Client: The surface this binder covers is a helical patch and its neighboring loops on a RidA family protein from Rhodococcus.

The target sequence is MDEMRMSPFTPVATPLAPRMPESFSQGIVANGFVFSSGSVGIDPETGQREENFKEEVVRAIDNLEAVLKVAGSRLSAVVKTTCYLTDMELFSEFNEAYQSRVTVPLPSRTTVQTGLVGDLRFEIEAIALVVA

The starting binder, a 77-residue minibinder, is LSEEERLFLAWVRENPDFVERAQRGLAAALRRVGDWAEETGNAKAAAEVVVTAFEQFYAKLMRQFESDRAAARKRQQ

A model of the two together, with the target as the first chain:
């Protein structure tokens, strides 16, 4: 812990979101910002993806929020999101679920179509302000 | 109590299976937090993560309550 505070950035971790600690940090705090890894709609207890697509989006954002909170941030402090979809026909459902979770002022957003790991359909990463 | 709060509490009593599943999810999350706190030795971070686990539990109940309430209003139109 003390060694990490002397580095240019501070990793954060929470058991309330999926983690792969040998490969990457769930989030990094640097210069008053939080940089999250991509969050996906997997139950951190079971490793299972949500079957319903809107639930997959909500779960991914809940996992992101858990990382933000341990970093001294919150969902309302997010300034930028990058959203990844495997199929643009999912855009309307994605947008509905996304809007149910984000708050004003809305973060800036990029949405792209791309392949994702396994059977995932959605992934989100964020840049947020540290507020605590 | 406000009308919203009264309706939510009634919904909780009327949906014991959903609430029990959510409670089991909370218990599993708290067990993971305890294991993680022991592994890392970081009791302060664990306390903050516990708060998040409870917030997630209440948010899950609230989202389902609001969904059921919206469906019920639609059936009455």
């Amino acid at each position: 812990m003390d060694e990490m505070r002397m580095s240019p950035f501070t990793p954060v971790a929470t058991p309330l979101a999926p983690r792969m600690p040998e490969s990457f940090s769930q989030g990094i705090v640097a210069n008053g910002f939080v940089f999250s890894s991509g969050s996906v709609g997997i139950d951190p207890e079971t490793g299972q993806r949500e079957e319903n697509f809107k639930e997959e989006v909500v779960r991914a954002i809940d996992n992101l929020e858990a990382v933000l909170k341990v970093a001294g941030s919150r969902l309302s402090a997010v300034v930028k999101t990058t959203c990844y979809l495997t199929d643009m026909e999912l855009f309307s459902e994605f947008n509905e679920a996304y809007q149910s979770r984000v708050t004003v002022p809305l973060p800036s957003r990029t949405t792209v179509q791309t392949g994702l790991v396994g059977d995932l359909r959605f992934e989100i990463e964020a840049i947020a302000l540290v507020v605590a | 109590l406000s009308e919203e709060e009264r309706l939510f509490l009634a919904w909780v009593r009327e949906n014991p299976d959903f609430v029990e599943r959510a409670q089991r999810g909370l218990a599993a999350a708290l067990r993971r937090v305890g294991d993680w706190a022991e592994e890392t030795g970081n009791a302060k971070a664990a306390a903050e993560v516990v708060v998040t686990a409870f917030e997630q539990f209440y948010a899950k109940l609230m989202r389902q309550f609001e969904s059921d309430r919206a469906a019920a209003r639609k059936r009455q139109q």

How do the two meet?

Consultant: The binder's second helix lies along target loop residues P15, R19 and E45. Its third runs from P15 and L16 to the target helix bearing D62, A66 and K69. All structures and outcomes here are model predictions, and experiments might disagree. Every mutation is in the binder, and each mutant is compared with the template, the best design so far.

Client: Is V33K predicted to hurt binding?

Consultant: Yes, severely. V33 rests against target P15, whereas the mutant has no reliably modelled binding position. A charged lysine probably suits that nonpolar contact poorly.

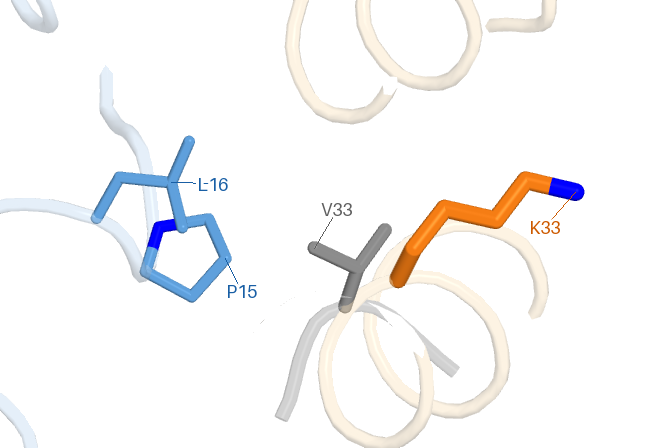
V33K beside target P15 and L16, with the old side chain gray, the new one orange and target residues blue. Each close-up shows one of several predicted models, with close polar atoms joined by dashes; some don't hold up in repeat predictions, and the text doesn't count them.

Client: Is G25E predicted to be the better binder?

Consultant: Yes, it comes out ahead. Glycine makes no consistent target contact, while glutamate reaches from the second helix to form a salt bridge with target R59. That charge pairing likely explains the gain. G25E joins the template.

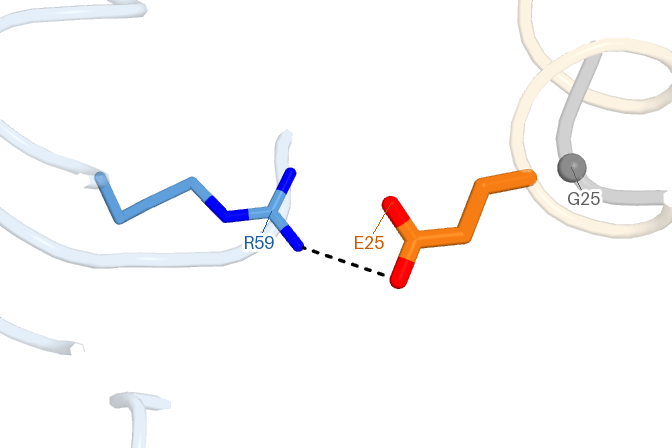
G25E with target R59.

Client: Is predicted binding lost with E25V+K60R?

Consultant: Yes, it falls sharply, and the complex cannot be modelled with confidence. Valine cannot keep E25's bridge to target R59, and binder position 60, near that same arginine, stays positive. Either mutation could contribute.

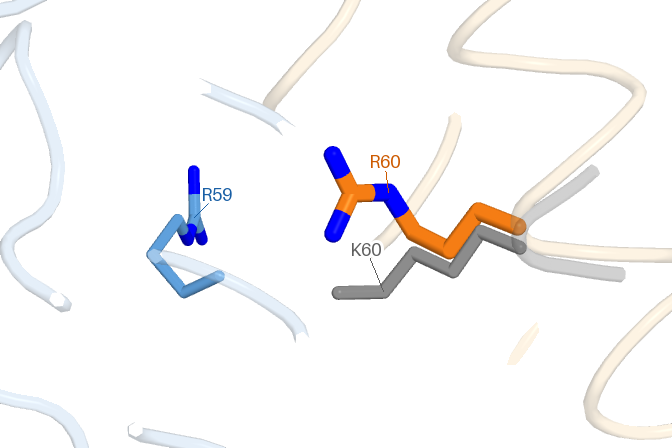
K60R with target R59.

Client: Does R63H hurt?

Consultant: Yes, predicted binding weakens. In the third helix, R63 forms a salt bridge with target D62, despite lying near the positive target R101. The shorter, mostly neutral histidine only grazes target S100, so the missing bridge is the likely cost.

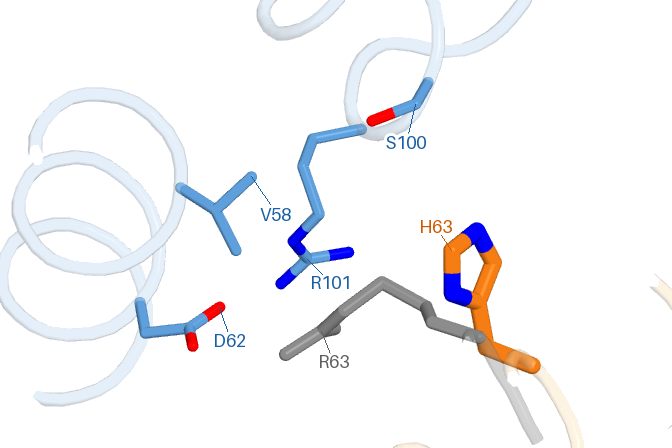
R63H with target V58, D62, S100 and R101.

Client: Does Q56M make a better binder?

Consultant: Yes, it is predicted better. Q56, in the third helix, only brushes target L16, D62 and A66. Methionine settles against target E65, A66 and K69, plausibly because a flexible nonpolar chain fits alanine and the carbon stems of charged residues. Binder R21 also gains a bridge to target E50, while approaching target R59. Q56M is carried forward.

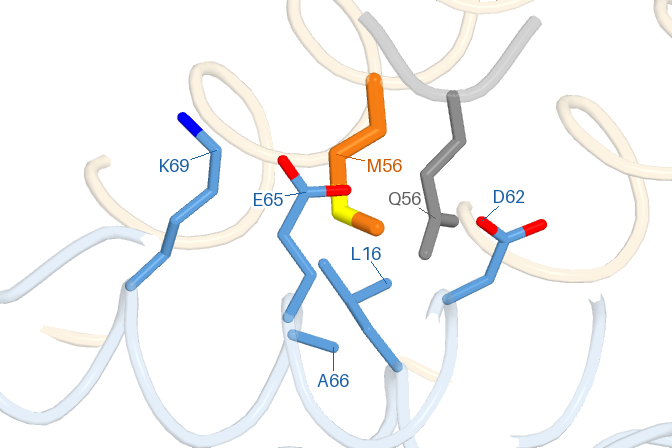
Q56M with target L16, D62, E65, A66 and K69.

Client: Is binding lost with R63I?

Consultant: Yes, the predicted loss is large. Isoleucine keeps arginine's packing against target R101 and removes the like-charge pairing, but gives up the bridge to target D62. Packing alone seems a poor substitute.

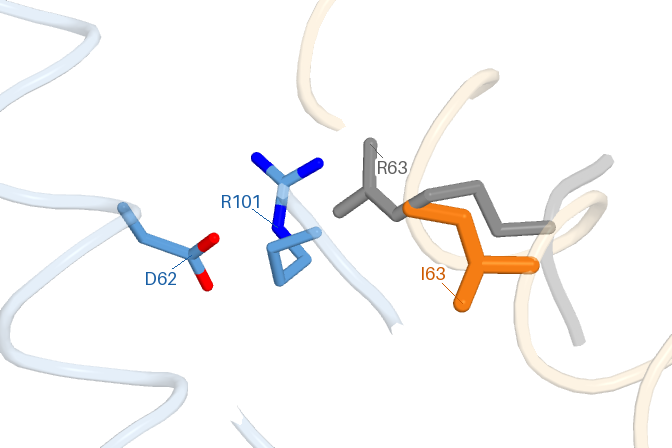
R63I with target D62 and R101.

Client: Does A28K hurt the binder?

Consultant: Yes, it is expected to bind less well. Like alanine, lysine lies against target E45, and it adds a salt bridge to target D43. However, binder R21 loses its bridge to target E50, and binder R21 and K60 no longer sit near target R59. These mixed changes leave the cause unclear.

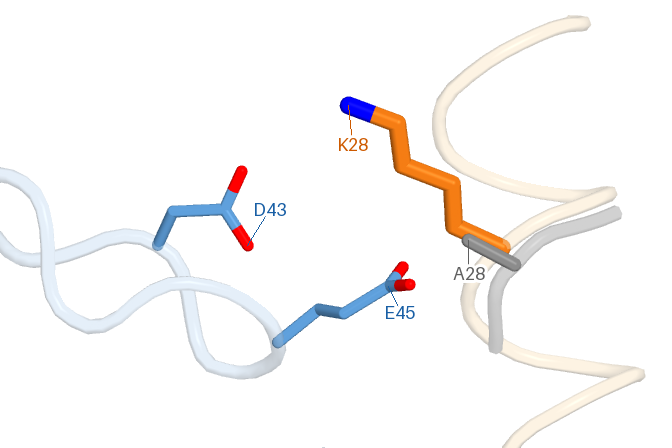
A28K with target D43 and E45.

Client: Is V49N+T52V predicted to bind better?

Consultant: Yes, it improves on the template. Both sit in the third helix. Asparagine trades valine's contact with target P15 for a hydrogen bond to T14, still touching L16. V52 keeps threonine's contacts with target L16 and K69 and adds V70, a good match for a nonpolar side chain. Binder K60 also leaves the vicinity of target R59. Both mutations enter the template, and the credit cannot be divided.

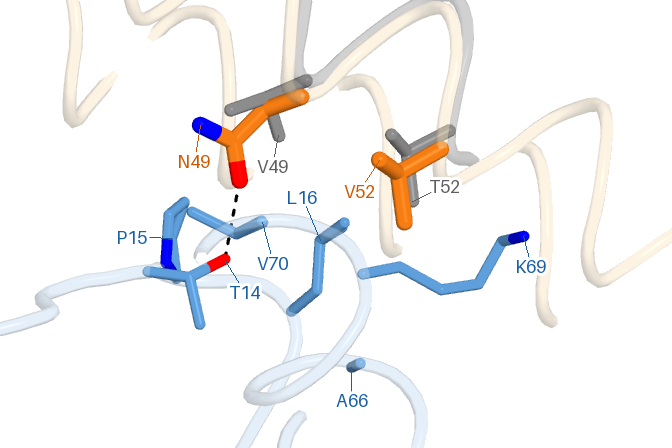
V49N+T52V with target T14, P15, L16, A66, K69 and V70.

Client: Is binding lost with R63E?

Consultant: Yes, it is predicted to decline. Glutamate might seem a partner for target R101, but it makes only glancing contact there and with S100. It also cannot replace arginine's bridge to the acidic target D62.

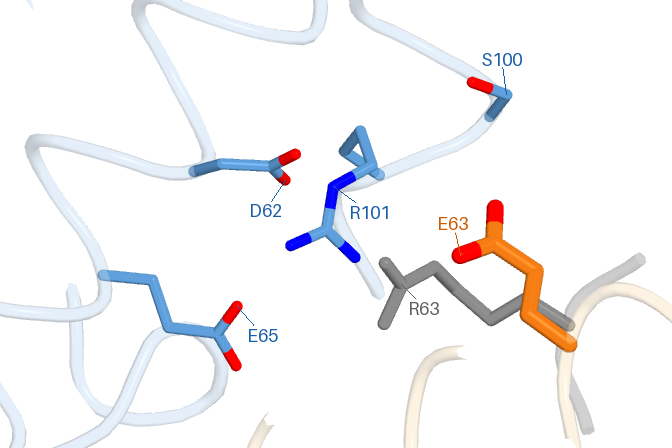
R63E with target D62, E65, S100 and R101.

Client: Does R21K hurt?

Consultant: No, predicted binding is essentially unchanged. In this template, R21's only consistent interaction is its like-charge proximity to target R59. Lysine makes no lasting contact, so little seems at stake. The template keeps R21.

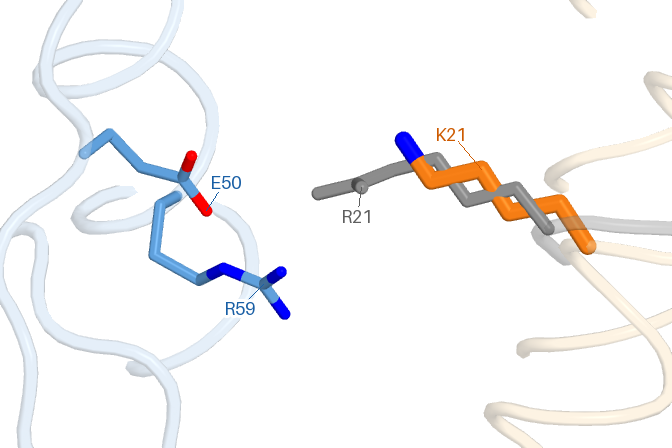
R21K with target E50 and R59.

Client: Is the R32E mutant the better binder?

Consultant: No, it is predicted worse. From the second helix, R32 hydrogen-bonds to the backbone of target P15, lies against P44 and E45, and forms a salt bridge with E45. Glutamate merely skims P15. It cannot donate that hydrogen bond and carries the same charge as E45, which probably explains the decline.

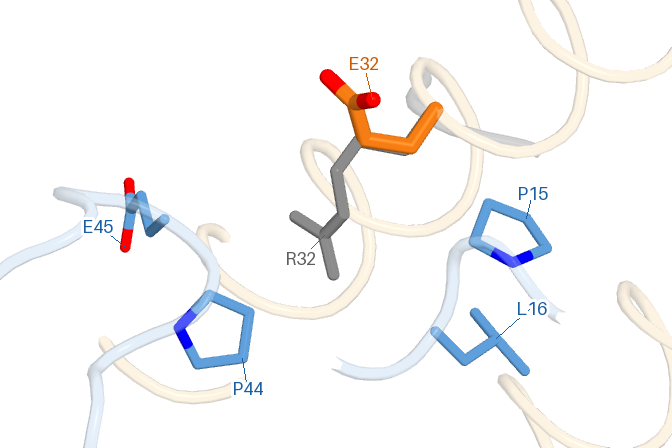
R32E with target P15, L16, P44 and E45.

Client: Is binding lost with V52M+R63M?

Consultant: Yes, heavily, in the prediction. M52 contacts target A66 in place of V70, while M63 retains target R101 but loses the D62 bridge. Binder M56 shifts from target E65 and K69 toward L16, and binder N49 loses L16. Both crowding and the missing bridge could matter.

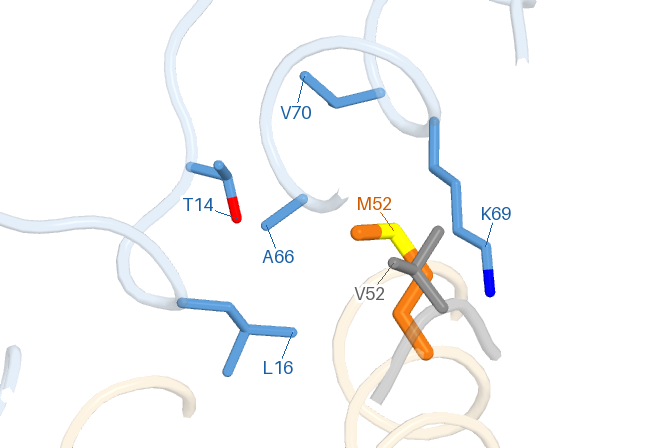
V52M with target T14, L16, A66, K69 and V70.

Client: Does M56N+R69M hurt?

Consultant: Yes, predicted binding drops steeply. Asparagine exchanges methionine's packing across target D62, E65, A66 and K69 for a hydrogen bond to K69. Binder position 69 has no stable target contact before or after. That points toward M56N, though the pair doesn't isolate it.

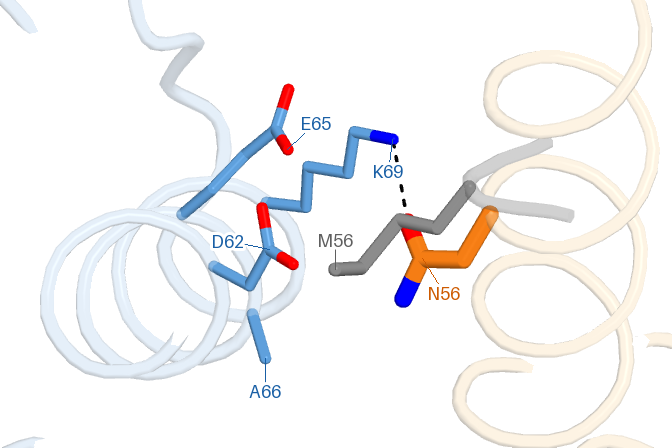
M56N with target D62, E65, A66 and K69.

Client: Is M56R predicted to be the better binder?

Consultant: No, far worse. Arginine hydrogen-bonds to the backbones of target L16 and D62 and leans on L16, but brings positive charge near target R59. Methionine's packing along the helix disappears, and binder V52 moves from target V70 to A66. The new bonds apparently cannot compensate.

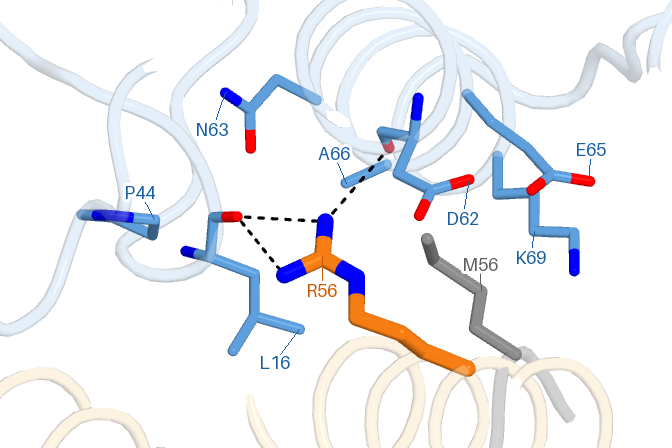
M56R with target L16, D62, E65, A66 and K69.

Client: Is binding lost with A29R+V33L?

Consultant: Yes, the computed binding declines. A29 scarcely reaches target L16, whereas arginine hydrogen-bonds to its backbone and to target N63, touches P44 and approaches the positive R59. Leucine at binder position 33 contacts target P15, where valine in this template contacts L16. Binder R32 loses its bridge to target E45, and binder M56 loses target E65. Those disruptions may outweigh the additions, but neither mutation can be singled out.

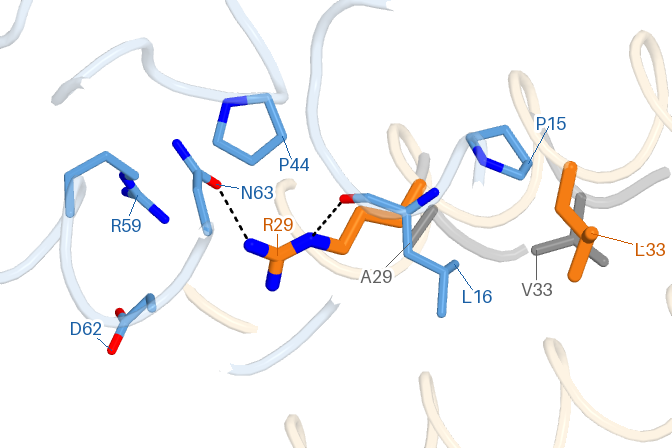
A29R+V33L with target P15, L16, P44, R59 and N63.

Client: Does A28L hurt?

Consultant: No, predicted binding stays about level. Alanine and leucine both rest on target E45, and the extra bulk finds no new partner. The template keeps A28.

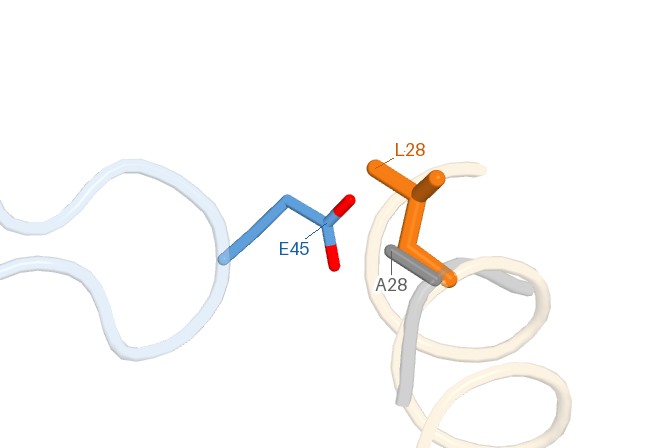
A28L with target E45.

Client: Is M56Q the better binder?

Consultant: No, it is predicted much worse. Restoring glutamine replaces methionine's broad packing with faint contacts to target L16, D62 and A66, and binder V52 loses target V70. The two side chains are similar in length, so methionine's nonpolar character probably matters.

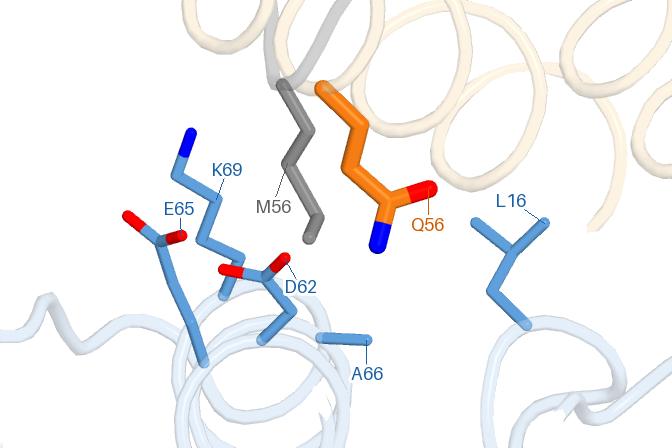
M56Q with target L16, D62, E65, A66 and K69.

Client: Is binding lost with A29F?

Consultant: Yes, it is predicted to weaken. Phenylalanine presses against target L16 and P44, where alanine only grazes L16. Binder R32 gains packing on target P15 and hydrogen bonds to the backbones of A17 and P44, but loses its E45 bridge. That loss also accompanies A29R+V33L, suggesting that bulk at position 29 displaces R32.

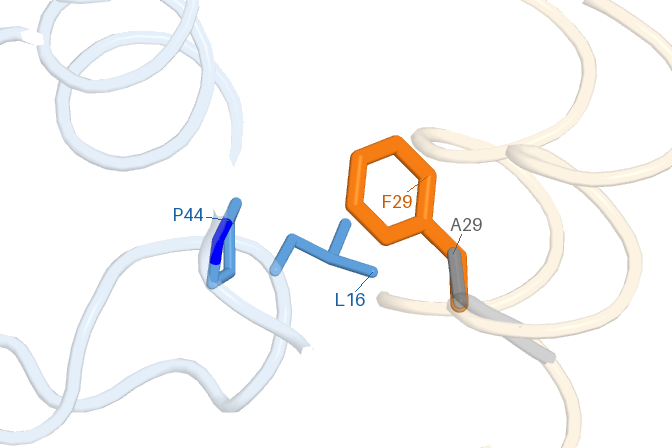
A29F with target L16 and P44.

Client: Which design is best overall?

Consultant: The one carrying G25E+V49N+T52V+Q56M. It is predicted to bind far better than the starting design, with a confidently modelled interface.

Its sequence is LSEEERLFLAWVRENPDFVERAQRELAAALRRVGDWAEETGNAKAAAENVVVAFEMFYAKLMRQFESDRAAARKRQQ

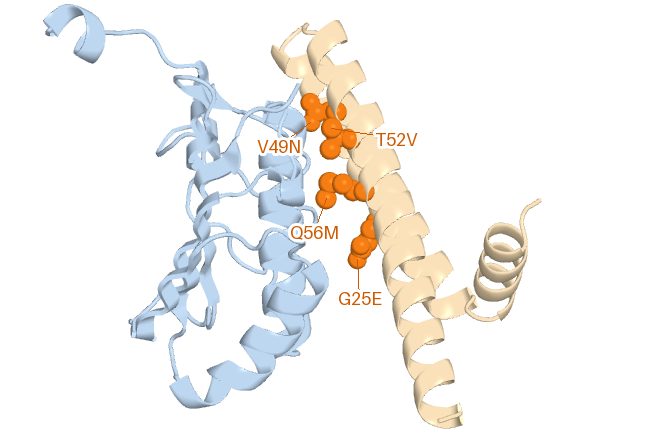
The whole final complex, with the target pale blue, the binder pale orange and side chains that differ from the start shown as orange spheres.

Client: So what does this target want from a binder?

Consultant: The predictions favor nonpolar packing supported by well-placed charges. Binder M56 covers the target helix around A66, V33 and V52 meet target L16, and V52 reaches V70. N49, favored together with V52, offers a hydrogen bond to target T14.

For charge pairs, they favor glutamate at binder position 25 for target R59, and arginines at 32 and 63 for target E45 and D62. Binder W36 and A53 add packing, while E39 and E55 bridge to target R19 and K69, though no mutant probes these positions.

Binder position 21 tolerates lysine, and 28 tolerates leucine. The predictions argue against lysine at 28 or 33, bulk at 29, polar or charged replacements at 56, and giving up the arginine at 32 or 63. Added contacts tend not to pay when they displace existing ones.